# Tuning an antibody Fv against a Bacillota anti-sigma regulatory factor

The site on this anti-sigma regulatory factor from Bacillota posed a mixed chemical problem. Its helices and loops placed hydrophobic side chains among many acidic ones, so a binder had to cover nonpolar surface while accommodating the charges beside it. All structures and binding effects described here came from computation, and none was measured in an experiment.

Target sequence, possibly a single domain: MKKYYLSFENTPENFSLARLTVSFIANSIGFNIEEVEDIKVSISEALNLQLGISKEVKIVFYSMENRLEIDVIALDPHLDREGESNKFAKIILETLMDEVKIEEGIIKISKTLKD

Starting Fv: VH: QVQLQQSGAELVKPGASVKLSCKASGYISTGDLIYWVKQRPGQGLEWIGEIYFEYGEANFNEKFKSKATLTVDKSSSTAYMQLSSLTSEDSAVYYCTRMYPKDYWGQGTLVTVSA VL: DIQMTQSPASLSVSVGETVTITCRASENVRRLVAWYQQKQGKSPQLLVYASKYLEDGVPSRFSGSGSGTQYSLKINSLQSEDFGSYYCQHLYEEQGTFGGGTKLEIK

Computed backbone of the complex, before any changes:
């Protein structure tokens, strides 16, 4: 298992850094073009959910032989969302990824290669 | 509840520019996008682009990259779209919208390009 | 870019009938399809998102379905307020594309 760490100020202009990084990692695991695109969309959505929660985000990538796990972590969280439902974001992530867990200050997503 | 109030109808000459406004009232989340949509008379909807209300980062339909410029003034809670080098093809109703978590559309701004 | 081909372009139907409108995507859009209603002279309104979920306040006679490249909006027991235009849109990737629309008219 390989781990990769990425930290940056969470603004939309910085999402491409995460997308490039996860594209490299997902390709190295063996995900196909469509799966890589789904993972890239998903990491952007996870980062979008963390906008306004903290200024900085840390992403931990767990690269395994046939699986990618990603933790998107708000590095100094405080809530700026009042009563808002995250139903769209959760549905988008669950549509594109195999496992999704949204907790306070952390979003965990994963995808496994299909045999 | 979010409401989107758009600027009034425009009658402009070919080759001119026009700047349309979309004022948001009510709560806007940090990660919210304002979308812009074109509808020619008797025709369907075309996506022009989107802008993060808080960050001012914009993405465009390739067809409109040289036609439209998107900006935001956070202090007045107003998004803007400037259309340049107007032709008769630009005569349309232009909508702004916020689609997540709930669908809110502006009332539309009619732009008429006439010699 | 991904194209959305919507059919039919128009329908003439009576109150109480059941209507199905379809959209075909040129590529797999992962069920990230939205449906809108637009009444004449009004802004569009979201009906369905993520292929099958109804927006709050939309009557249960509306339903969406589909996966991959094929998507449908069904209106059971059409009411007089349901006449107007309907559009699909994919929301996969950063650039969404609308279908050409379906005008639903009273017979």
């Amino acid at each position: 298992m390989k781990k990769y760490y990425l930290s940056f100020e969470n603004t939309p202009e910085n999402f491409s850094l995460a997308r490039l990084t996860v594209s490299f990692i997902a390709n190295s695991i063996g995900f196909n073009i469509e799966e890589v695109e789904d993972i890239k969309v998903s990491i952007s959505e996870a980062l979008n959910l963390q906008l306004g929660i903290s200024k900085e985000v840390k992403i931990v990538f767990y690269s395994m032989e046939n699986r990618l796990e990603i933790d998107v972590i708000a590095l100094d969280p405080h809530l700026d969302r009042e009563g808002e439902s995250n139903k769209f974001a959760k549905i988008i992530l669950e549509t594109l990824m195999d496992e999704v867990k949204i907790e306070e200050g952390i979003i965990k997503i994963s995808k496994t290669l299909k045999d | 509840q979010v409401q989107l109030q758009q600027s009034g109808a425009e009658l402009v000459k070919p080759g001119a520019s026009v700047k349309l406004s979309c004022k948001a009232s009510g709560y806007i989340s940090t990660g919210d996008l304002i979308y812009w949509v074109k509808q020619r008379p008797g025709q369907g909807l075309e996506w022009i682009g989107e802008i993060y209300f808080e960050y001012g980062e914009a993405n465009f339909n390739e067809k409109f990259k040289s036609k439209a410029t998107l900006t935001v003034d956070k202090s007045s809670s107003t998004a803007y779209m400037q259309l340049s080098s107007l032709t008769s093809e630009d005569s349309a109703v232009y909508y702004c919208t916020r689609m997540y978590p709930k669908d809110y559309w502006g009332q539309g701004t009619l732009v008429t390009v006439s010699a | 870019d991904i194209q959305m081909t919507q059919s039919p372009a128009s329908l003439s139907v009576s109150v109480g009938e059941t209507v199905t409108i379809t959209c075909r995507a040129s590529e797999n859009v992962r069920r990230l399809v939205a449906w809108y209603q637009q009444k004449q002279g009004k802004s569009p309104q979201l009906l369905v998102y993520a292929s099958k979920y109804l927006e709050d306040g939309v009557p249960s006679r509306f339903s969406g379905s589909g996966s991959g490249t094929q998507y449908s909006l069904k209106i059971n027991s059409l009411q007089s307020e349901d006449f107007g235009s309907y559009y699909c849109q994919h929301l996969y990737e950063e650039q969404g594309t609308f279908g050409g629309g379906t005008k639903l008219e009273i017979k």

Binder residues carry the prefix H: (heavy chain) or L: (light chain), and target residues carry none. Numbering runs sequentially along each chain and follows no antibody scheme.

In the starting model, heavy-chain CDR-H1 and CDR-H2 lay over Pro12, Asn48 and Leu51, while CDR-H3 reached Glu84 and Phe88. The light chain met the helical surface around Asp38, Ile92 and Leu96. A script chose the mutations, and each round was compared with the current lead, initially the starting Fv.

## Round 1: H:p.Ser29Pro

H:Ser29 in CDR-H1 only grazed Glu84. Proline there produced a large predicted loss and was discarded. The complex could not be modelled reliably. So faint a contact hardly explained this, and proline's ring may instead have restricted the loop backbone unfavorably.

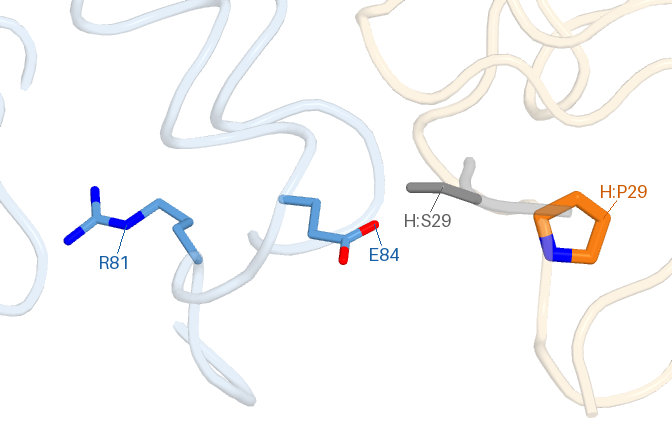
H:p.Ser29Pro beside Arg81 and Glu84, with the old side chain gray, the new one orange and target residues blue. Throughout, dashed lines are the polar contacts of just the one model drawn; the text follows the consensus of the predictions, so the two can differ.

## Round 2: H:p.Tyr55Lys + L:p.Tyr92Arg

H:Tyr55 in CDR-H2 covered Thr11, Pro12 and Leu51. L:Tyr92 in CDR-L3 hydrogen-bonded to Asp38 and rested on Val41 and Leu96. The pair brought a large predicted loss, with no dependable binding geometry. Positive charge might seem suited to an acidic target, but flexible cations probably replaced the rings' nonpolar packing poorly. Neither mutation could be blamed individually.

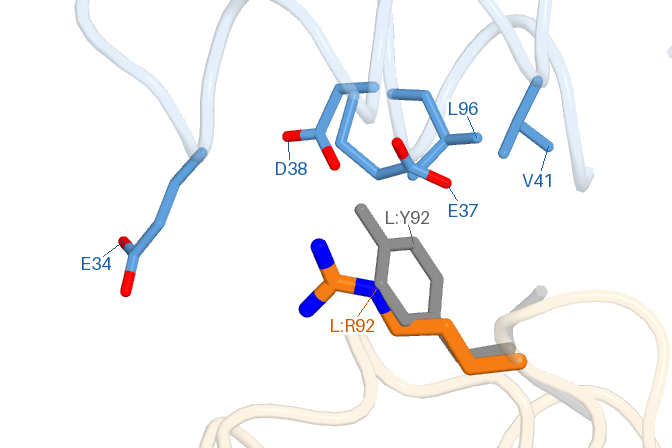
L:p.Tyr92Arg, laid onto the earlier design's pose, with Glu34, Glu37, Asp38, Val41 and Leu96.

## Round 3: H:p.Tyr27Trp + H:p.Met99Phe

H:Tyr27 in CDR-H1 brushed the loop from Asp80 to Glu84, and H:Met99 in CDR-H3 just reached Phe88. A predicted loss followed, so the starting Fv stayed. The variant's placement was uncertain. Either bulkier side chain could have crowded its own loop, but their effects were not separable.

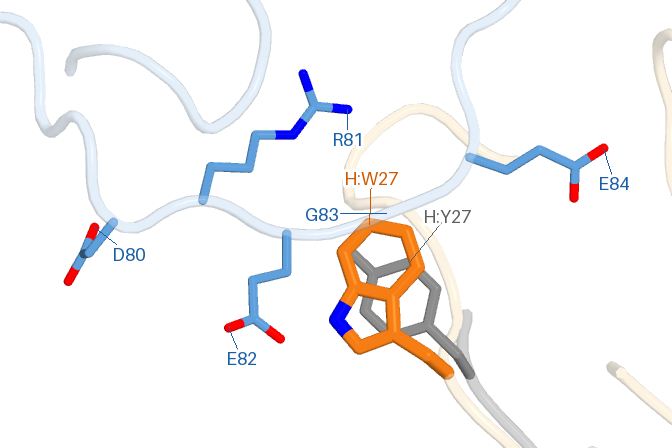
H:p.Tyr27Trp beside the target loop from Asp80 to Glu84.

## Round 4: H:p.Ser29Asp + L:p.Leu32Pro

H:Ser29 had only its faint contact with Glu84, whereas L:Leu32 in CDR-L1 sat against Ile92. Changing both gave a large predicted loss and no trustworthy complex. Aspartate may have been repelled by the acidic loop, proline may have distorted CDR-L1, or both.

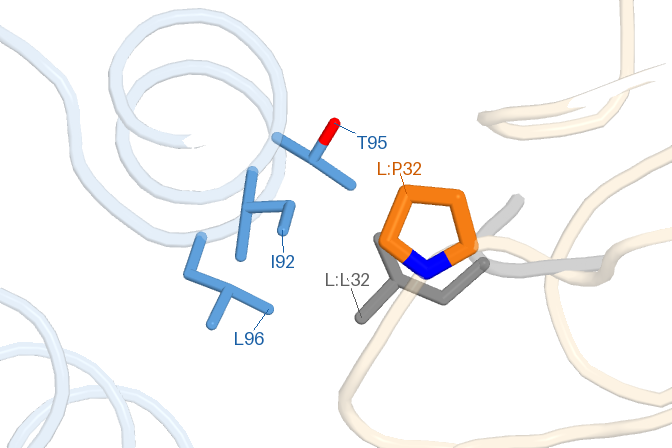
L:p.Leu32Pro near Ile92, Thr95 and Leu96.

## Round 5: H:p.Thr30Ala

H:Thr30 in CDR-H1 lay against Leu51 and Gly52. Trimming it to alanine yielded a predicted gain, and this variant became the current lead.

H:Ala30 kept only the Leu51 contact, but the backbone of H:Gly31 now hydrogen-bonded to Asn48, and H:Tyr52 gained packing against that same residue. Removing the branched side chain probably let the neighboring residues settle closer to the target.

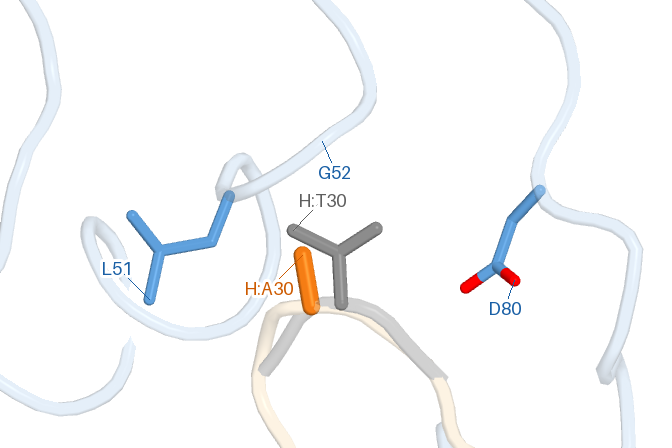
H:p.Thr30Ala near Leu51, Gly52 and Asp80.

## Round 6: H:p.Tyr27Thr

In the current lead, H:Tyr27 leaned on Arg81 and Glu82. Threonine left predicted binding essentially unchanged and was not adopted. It made no lasting target contact, suggesting that the ring's packing on this polar loop contributed little.

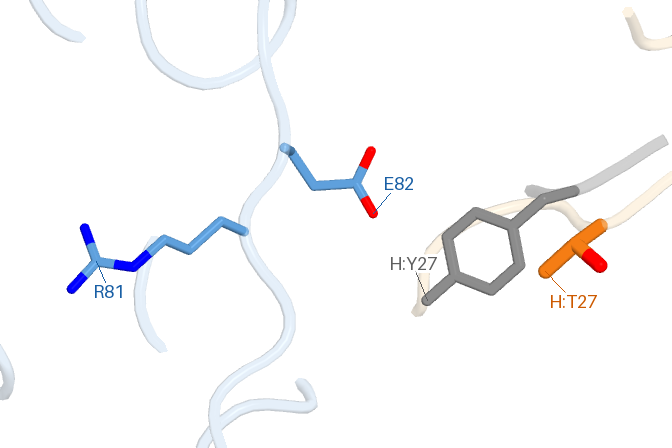
H:p.Tyr27Thr with Arg81 and Glu82.

## Round 7: H:p.Gly31Tyr

H:Gly31 in CDR-H1 engaged Asn48 through a backbone hydrogen bond. With tyrosine, the result was a large predicted loss.

The ring touched Asn48, Leu51, Arg81 and Asn86 and hydrogen-bonded to the Glu84 backbone. However, the bond to Asn48 disappeared, and L:Tyr92 lost its packing on Leu96. The added bulk may have wedged the Fv out of its close fit.

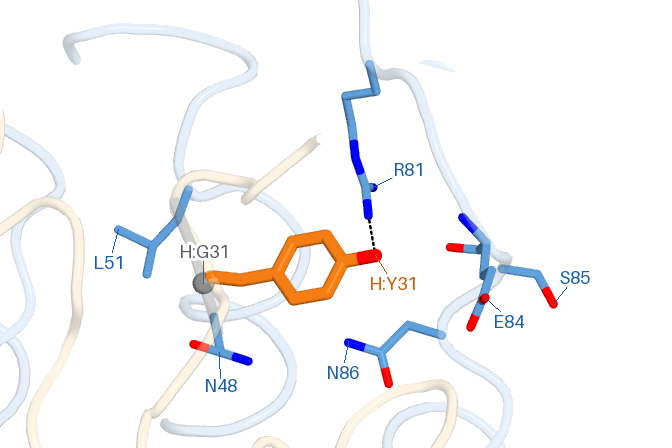
H:p.Gly31Tyr among Asn48, Leu51, Arg81, Glu84, Ser85 and Asn86.

## Round 8: L:p.Leu91Glu + L:p.Tyr92His

In CDR-L3, L:Leu91 skimmed Phe88, while L:Tyr92 hydrogen-bonded to Asp38 and covered Leu96. The double mutant showed a large predicted loss and was dropped.

L:Glu91 made no stable contact, and L:His92 touched only Val41. A new salt bridge and packing between L:Arg30 and Glu34 did not compensate. Losing the Asp38 bond and placing a carboxylate near hydrophobic surface were both plausible costs.

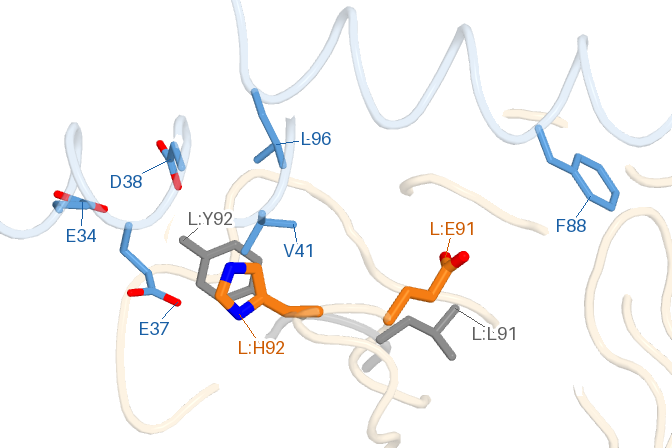
L:p.Leu91Glu + L:p.Tyr92His with Glu34, Glu37, Asp38, Val41, Phe88 and Leu96.

## Round 9: L:p.Glu94Asp

L:Glu94 in CDR-L3 made marginal contact with Arg19. Shortening it to aspartate brought neither a predicted gain nor a loss, and the current lead stood. The contact lapsed, so this peripheral pairing probably mattered little.

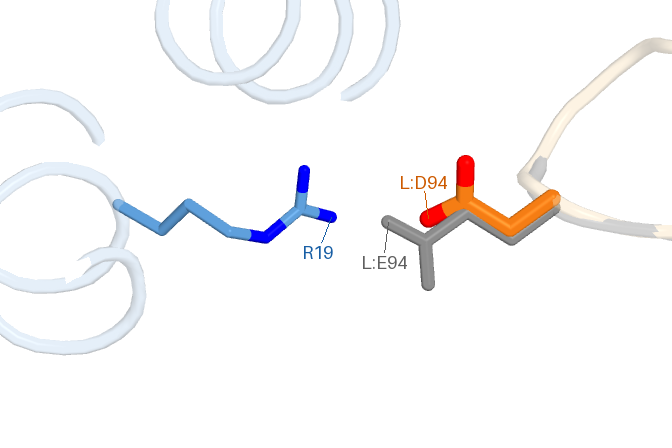
L:p.Glu94Asp with Arg19.

## Round 10: H:p.Tyr55Leu

H:Tyr55 still spanned Thr11, Pro12 and Leu51. Leucine caused a large predicted loss and left the binding geometry unresolved. Hydrophobicity alone appeared insufficient here. A broad aromatic face can lie against a proline ring in a way that neither leucine nor the earlier lysine can reproduce.

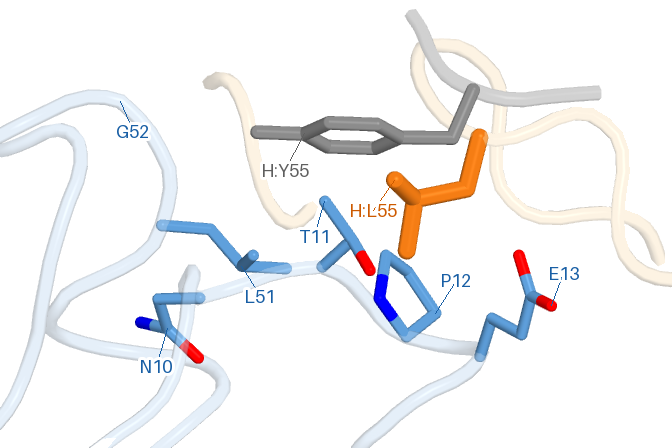
H:p.Tyr55Leu, laid onto the earlier design's pose, with Asn10, Thr11, Pro12, Glu13, Leu51 and Gly52.

## Round 11: H:p.Tyr52Gln

H:Tyr52 in CDR-H2 nestled against Pro12, Asn48 and Leu51 and hydrogen-bonded to Asn48. A large predicted loss came with glutamine, and no credible complex emerged. Although an amide can form hydrogen bonds, it probably could not match tyrosine's combination of reach, rigidity and nonpolar surface.

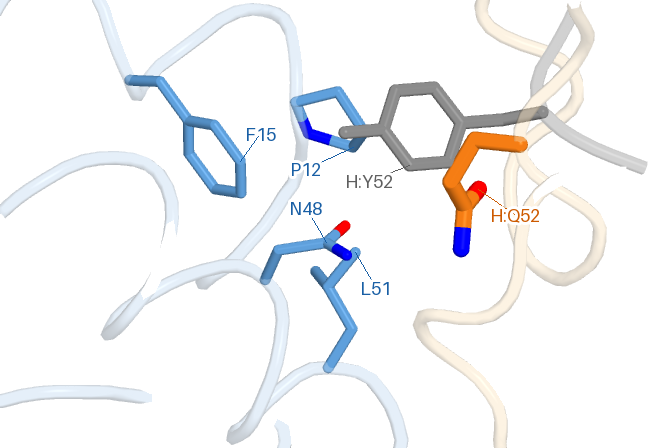
H:p.Tyr52Gln with Pro12, Phe15, Asn48 and Leu51.

## Round 12: H:p.Glu57Thr

H:Glu57 in CDR-H2 lay against Pro12 and the likewise acidic Glu13. Threonine delivered a predicted gain and was carried forward in the current lead.

H:Thr57 kept both contacts and hydrogen-bonded to Glu13. A compact, neutral side chain probably fitted well while relieving charge repulsion. The hydrogen bond did not persist in later models, making it a less secure explanation.

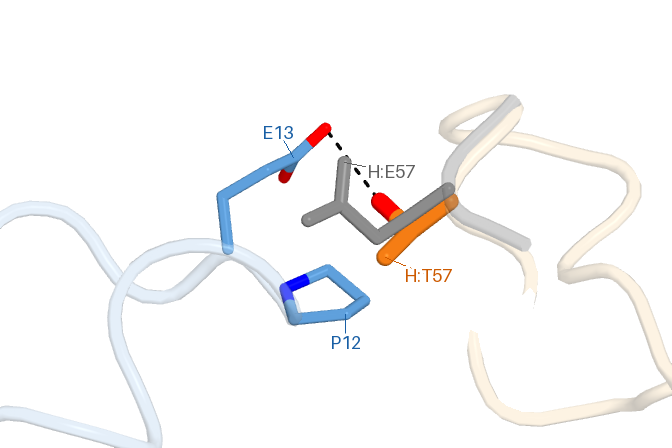
H:p.Glu57Thr beside Pro12 and Glu13.

## Round 13: H:p.Glu54His

H:Glu54 in CDR-H2 had no consistent contact with the target. Predicted binding held level with histidine, which was not retained. The new residue also stayed clear of the target, and L:Leu91 lost contact with Phe88 at no evident cost. Removing a negative charge apparently did little this far from the interface.

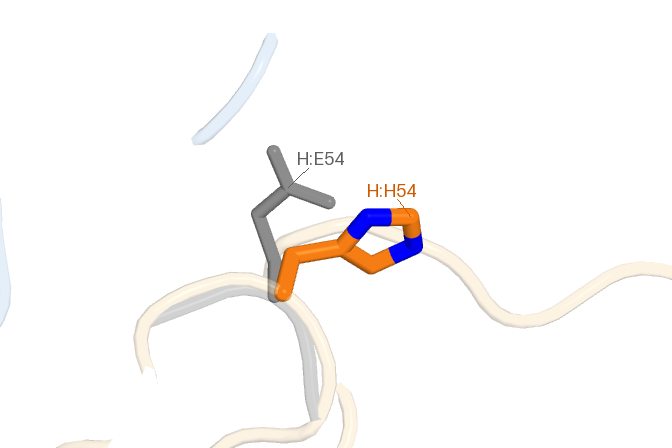
H:p.Glu54His, with no target residue close enough to be drawn.

## Round 14: H:p.Asp103Pro + L:p.Leu91Tyr

H:Asp103 in CDR-H3 made no regular target contact, and L:Leu91 rested on Phe88. Together the mutations produced a predicted gain, and both entered the current lead.

H:Pro103 and the framework residue L:Leu46 now met Phe88, while L:Tyr91 lay against Ile92. H:Pro101 lost its contact with Glu84. Fuller enclosure of the hydrophobic helix face was a likely reason, although the credit could not be divided between the mutations.

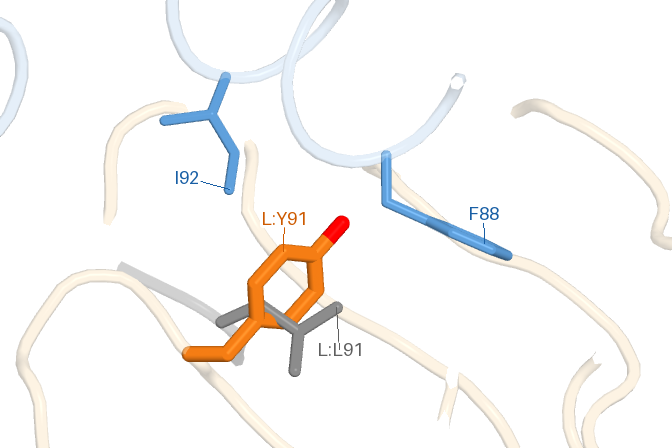
L:p.Leu91Tyr with Phe88 and Ile92.

## Round 15: H:p.Gly31Ser

H:Gly31 still made its backbone hydrogen bond to Asn48. Serine gave a predicted loss and was set aside. It touched Asn48 and Leu51, but the bond vanished, as it had with tyrosine. This position seemed to need glycine's minimal size or backbone freedom.

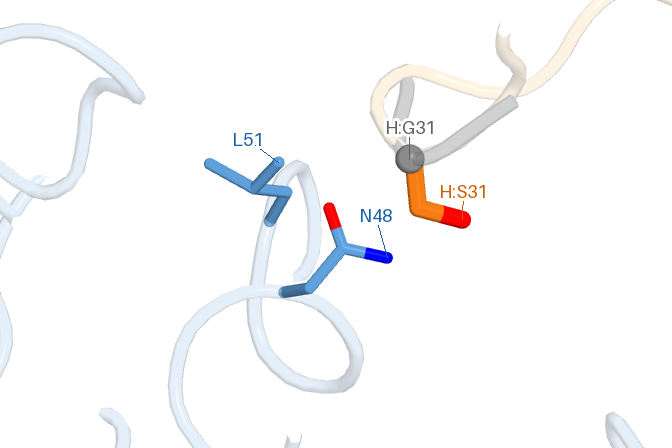
H:p.Gly31Ser next to Asn48 and Leu51.

## Round 16: H:p.Thr57Arg

H:Thr57 sat against Pro12. Arginine led to a large predicted loss, and the Fv could not be placed with confidence. Nearby Glu13 offered an opposite charge, so simple charge matching did not explain this. Across glutamate, threonine and arginine, the position appeared to prefer something short and neutral.

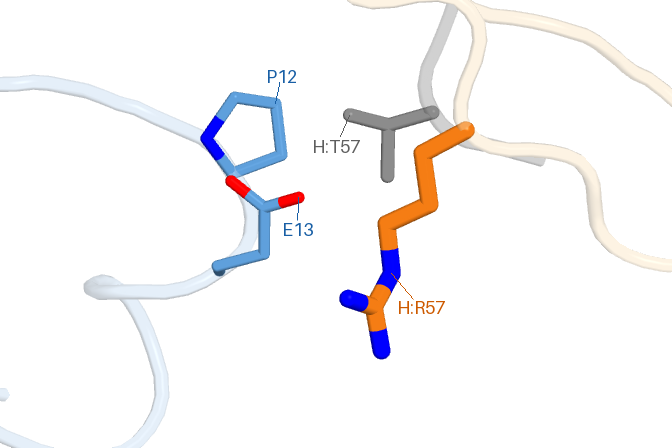
H:p.Thr57Arg near Pro12 and Glu13.

## Round 17: H:p.Lys102His

H:Lys102 in CDR-H3 had no sustained contact with the target. Histidine resulted in a predicted loss, leaving the current lead in place.

H:His102 only grazed Lys87. H:Tyr100 moved from Asn86 to Phe88, H:Met99 lost Phe88, and H:Pro101 reached Ser85. The mutation may have acted indirectly by rearranging CDR-H3.

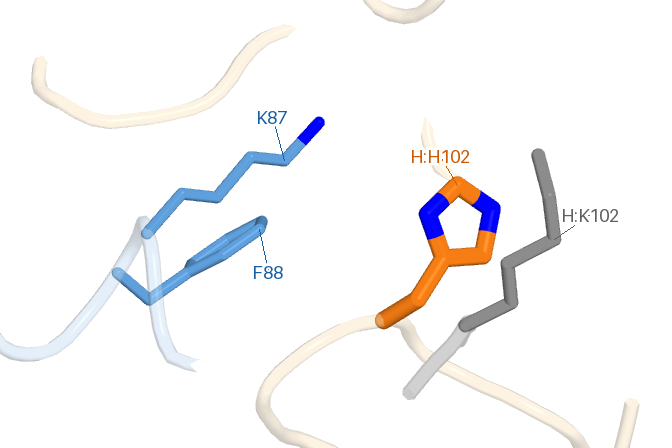
H:p.Lys102His with Lys87 and Phe88.

## Round 18: H:p.Ser29Pro

In the current lead, H:Ser29 no longer touched the target consistently. Proline again gave a large predicted loss without a reliable complex, and it was discarded. The same result in two backgrounds supported a role for this position in shaping CDR-H1.

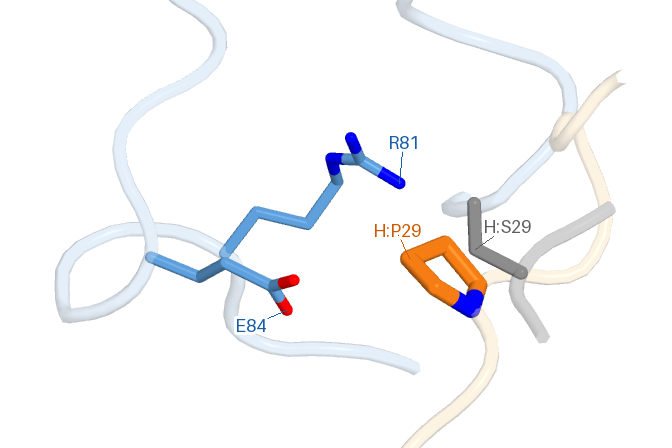
H:p.Ser29Pro with Arg81 and Glu84.

## The final design

The best design came from round 14 and carried H:p.Thr30Ala + H:p.Glu57Thr + H:p.Asp103Pro + L:p.Leu91Tyr. It showed a large predicted gain over the starting Fv, and its interface was modelled with confidence.

Final Fv: VH: QVQLQQSGAELVKPGASVKLSCKASGYISAGDLIYWVKQRPGQGLEWIGEIYFEYGTANFNEKFKSKATLTVDKSSSTAYMQLSSLTSEDSAVYYCTRMYPKPYWGQGTLVTVSA VL: DIQMTQSPASLSVSVGETVTITCRASENVRRLVAWYQQKQGKSPQLLVYASKYLEDGVPSRFSGSGSGTQYSLKINSLQSEDFGSYYCQHYYEEQGTFGGGTKLEIK

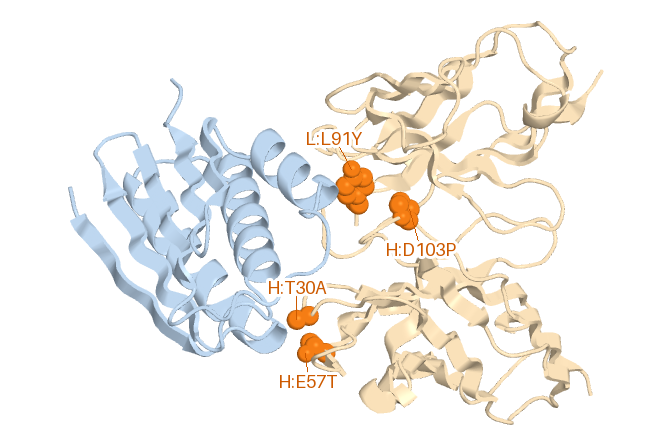
The whole final complex, with the target pale blue, the binder pale orange and side chains that differ from the start as orange spheres.

## What this target wants from a binder

Around Pro12, Asn48 and Leu51, the predictions favored tyrosines at H:52 and H:55, flanked by small residues. H:Ala30 and H:Gly31 appeared to allow a close backbone approach to Asn48, and short, neutral H:Thr57 suited the edge beside Glu13.

On the helix bearing Phe88, Ile91 and Ile92, they favored nonpolar and aromatic cover. H:Met99, H:Pro103, L:Leu46 and L:Tyr49 surrounded Phe88, L:Tyr49 and L:Tyr53 met Ile91, and L:Leu32 and L:Tyr91 met Ile92. H:Pro103 and L:Tyr91 were supported only as a pair.

Toward Asp38, the favored design kept L:Tyr92, which combined a hydrogen bond with packing on Val41 and Leu96, although it was never mutated alone. Salt bridges from L:Arg30 to Asp38 and from L:Glu55 to Lys87 were modelled but never probed by mutation.

The predictions disfavored proline at H:29, a side chain at H:31, non-aromatic replacements at H:52 or H:55, long charged residues at H:57 and histidine at H:102. Threonine at H:27, histidine at H:54 and aspartate at L:94 were tolerated without benefit. Overall, they favored close fit and well-placed rings over simply adding bulk or positive charge.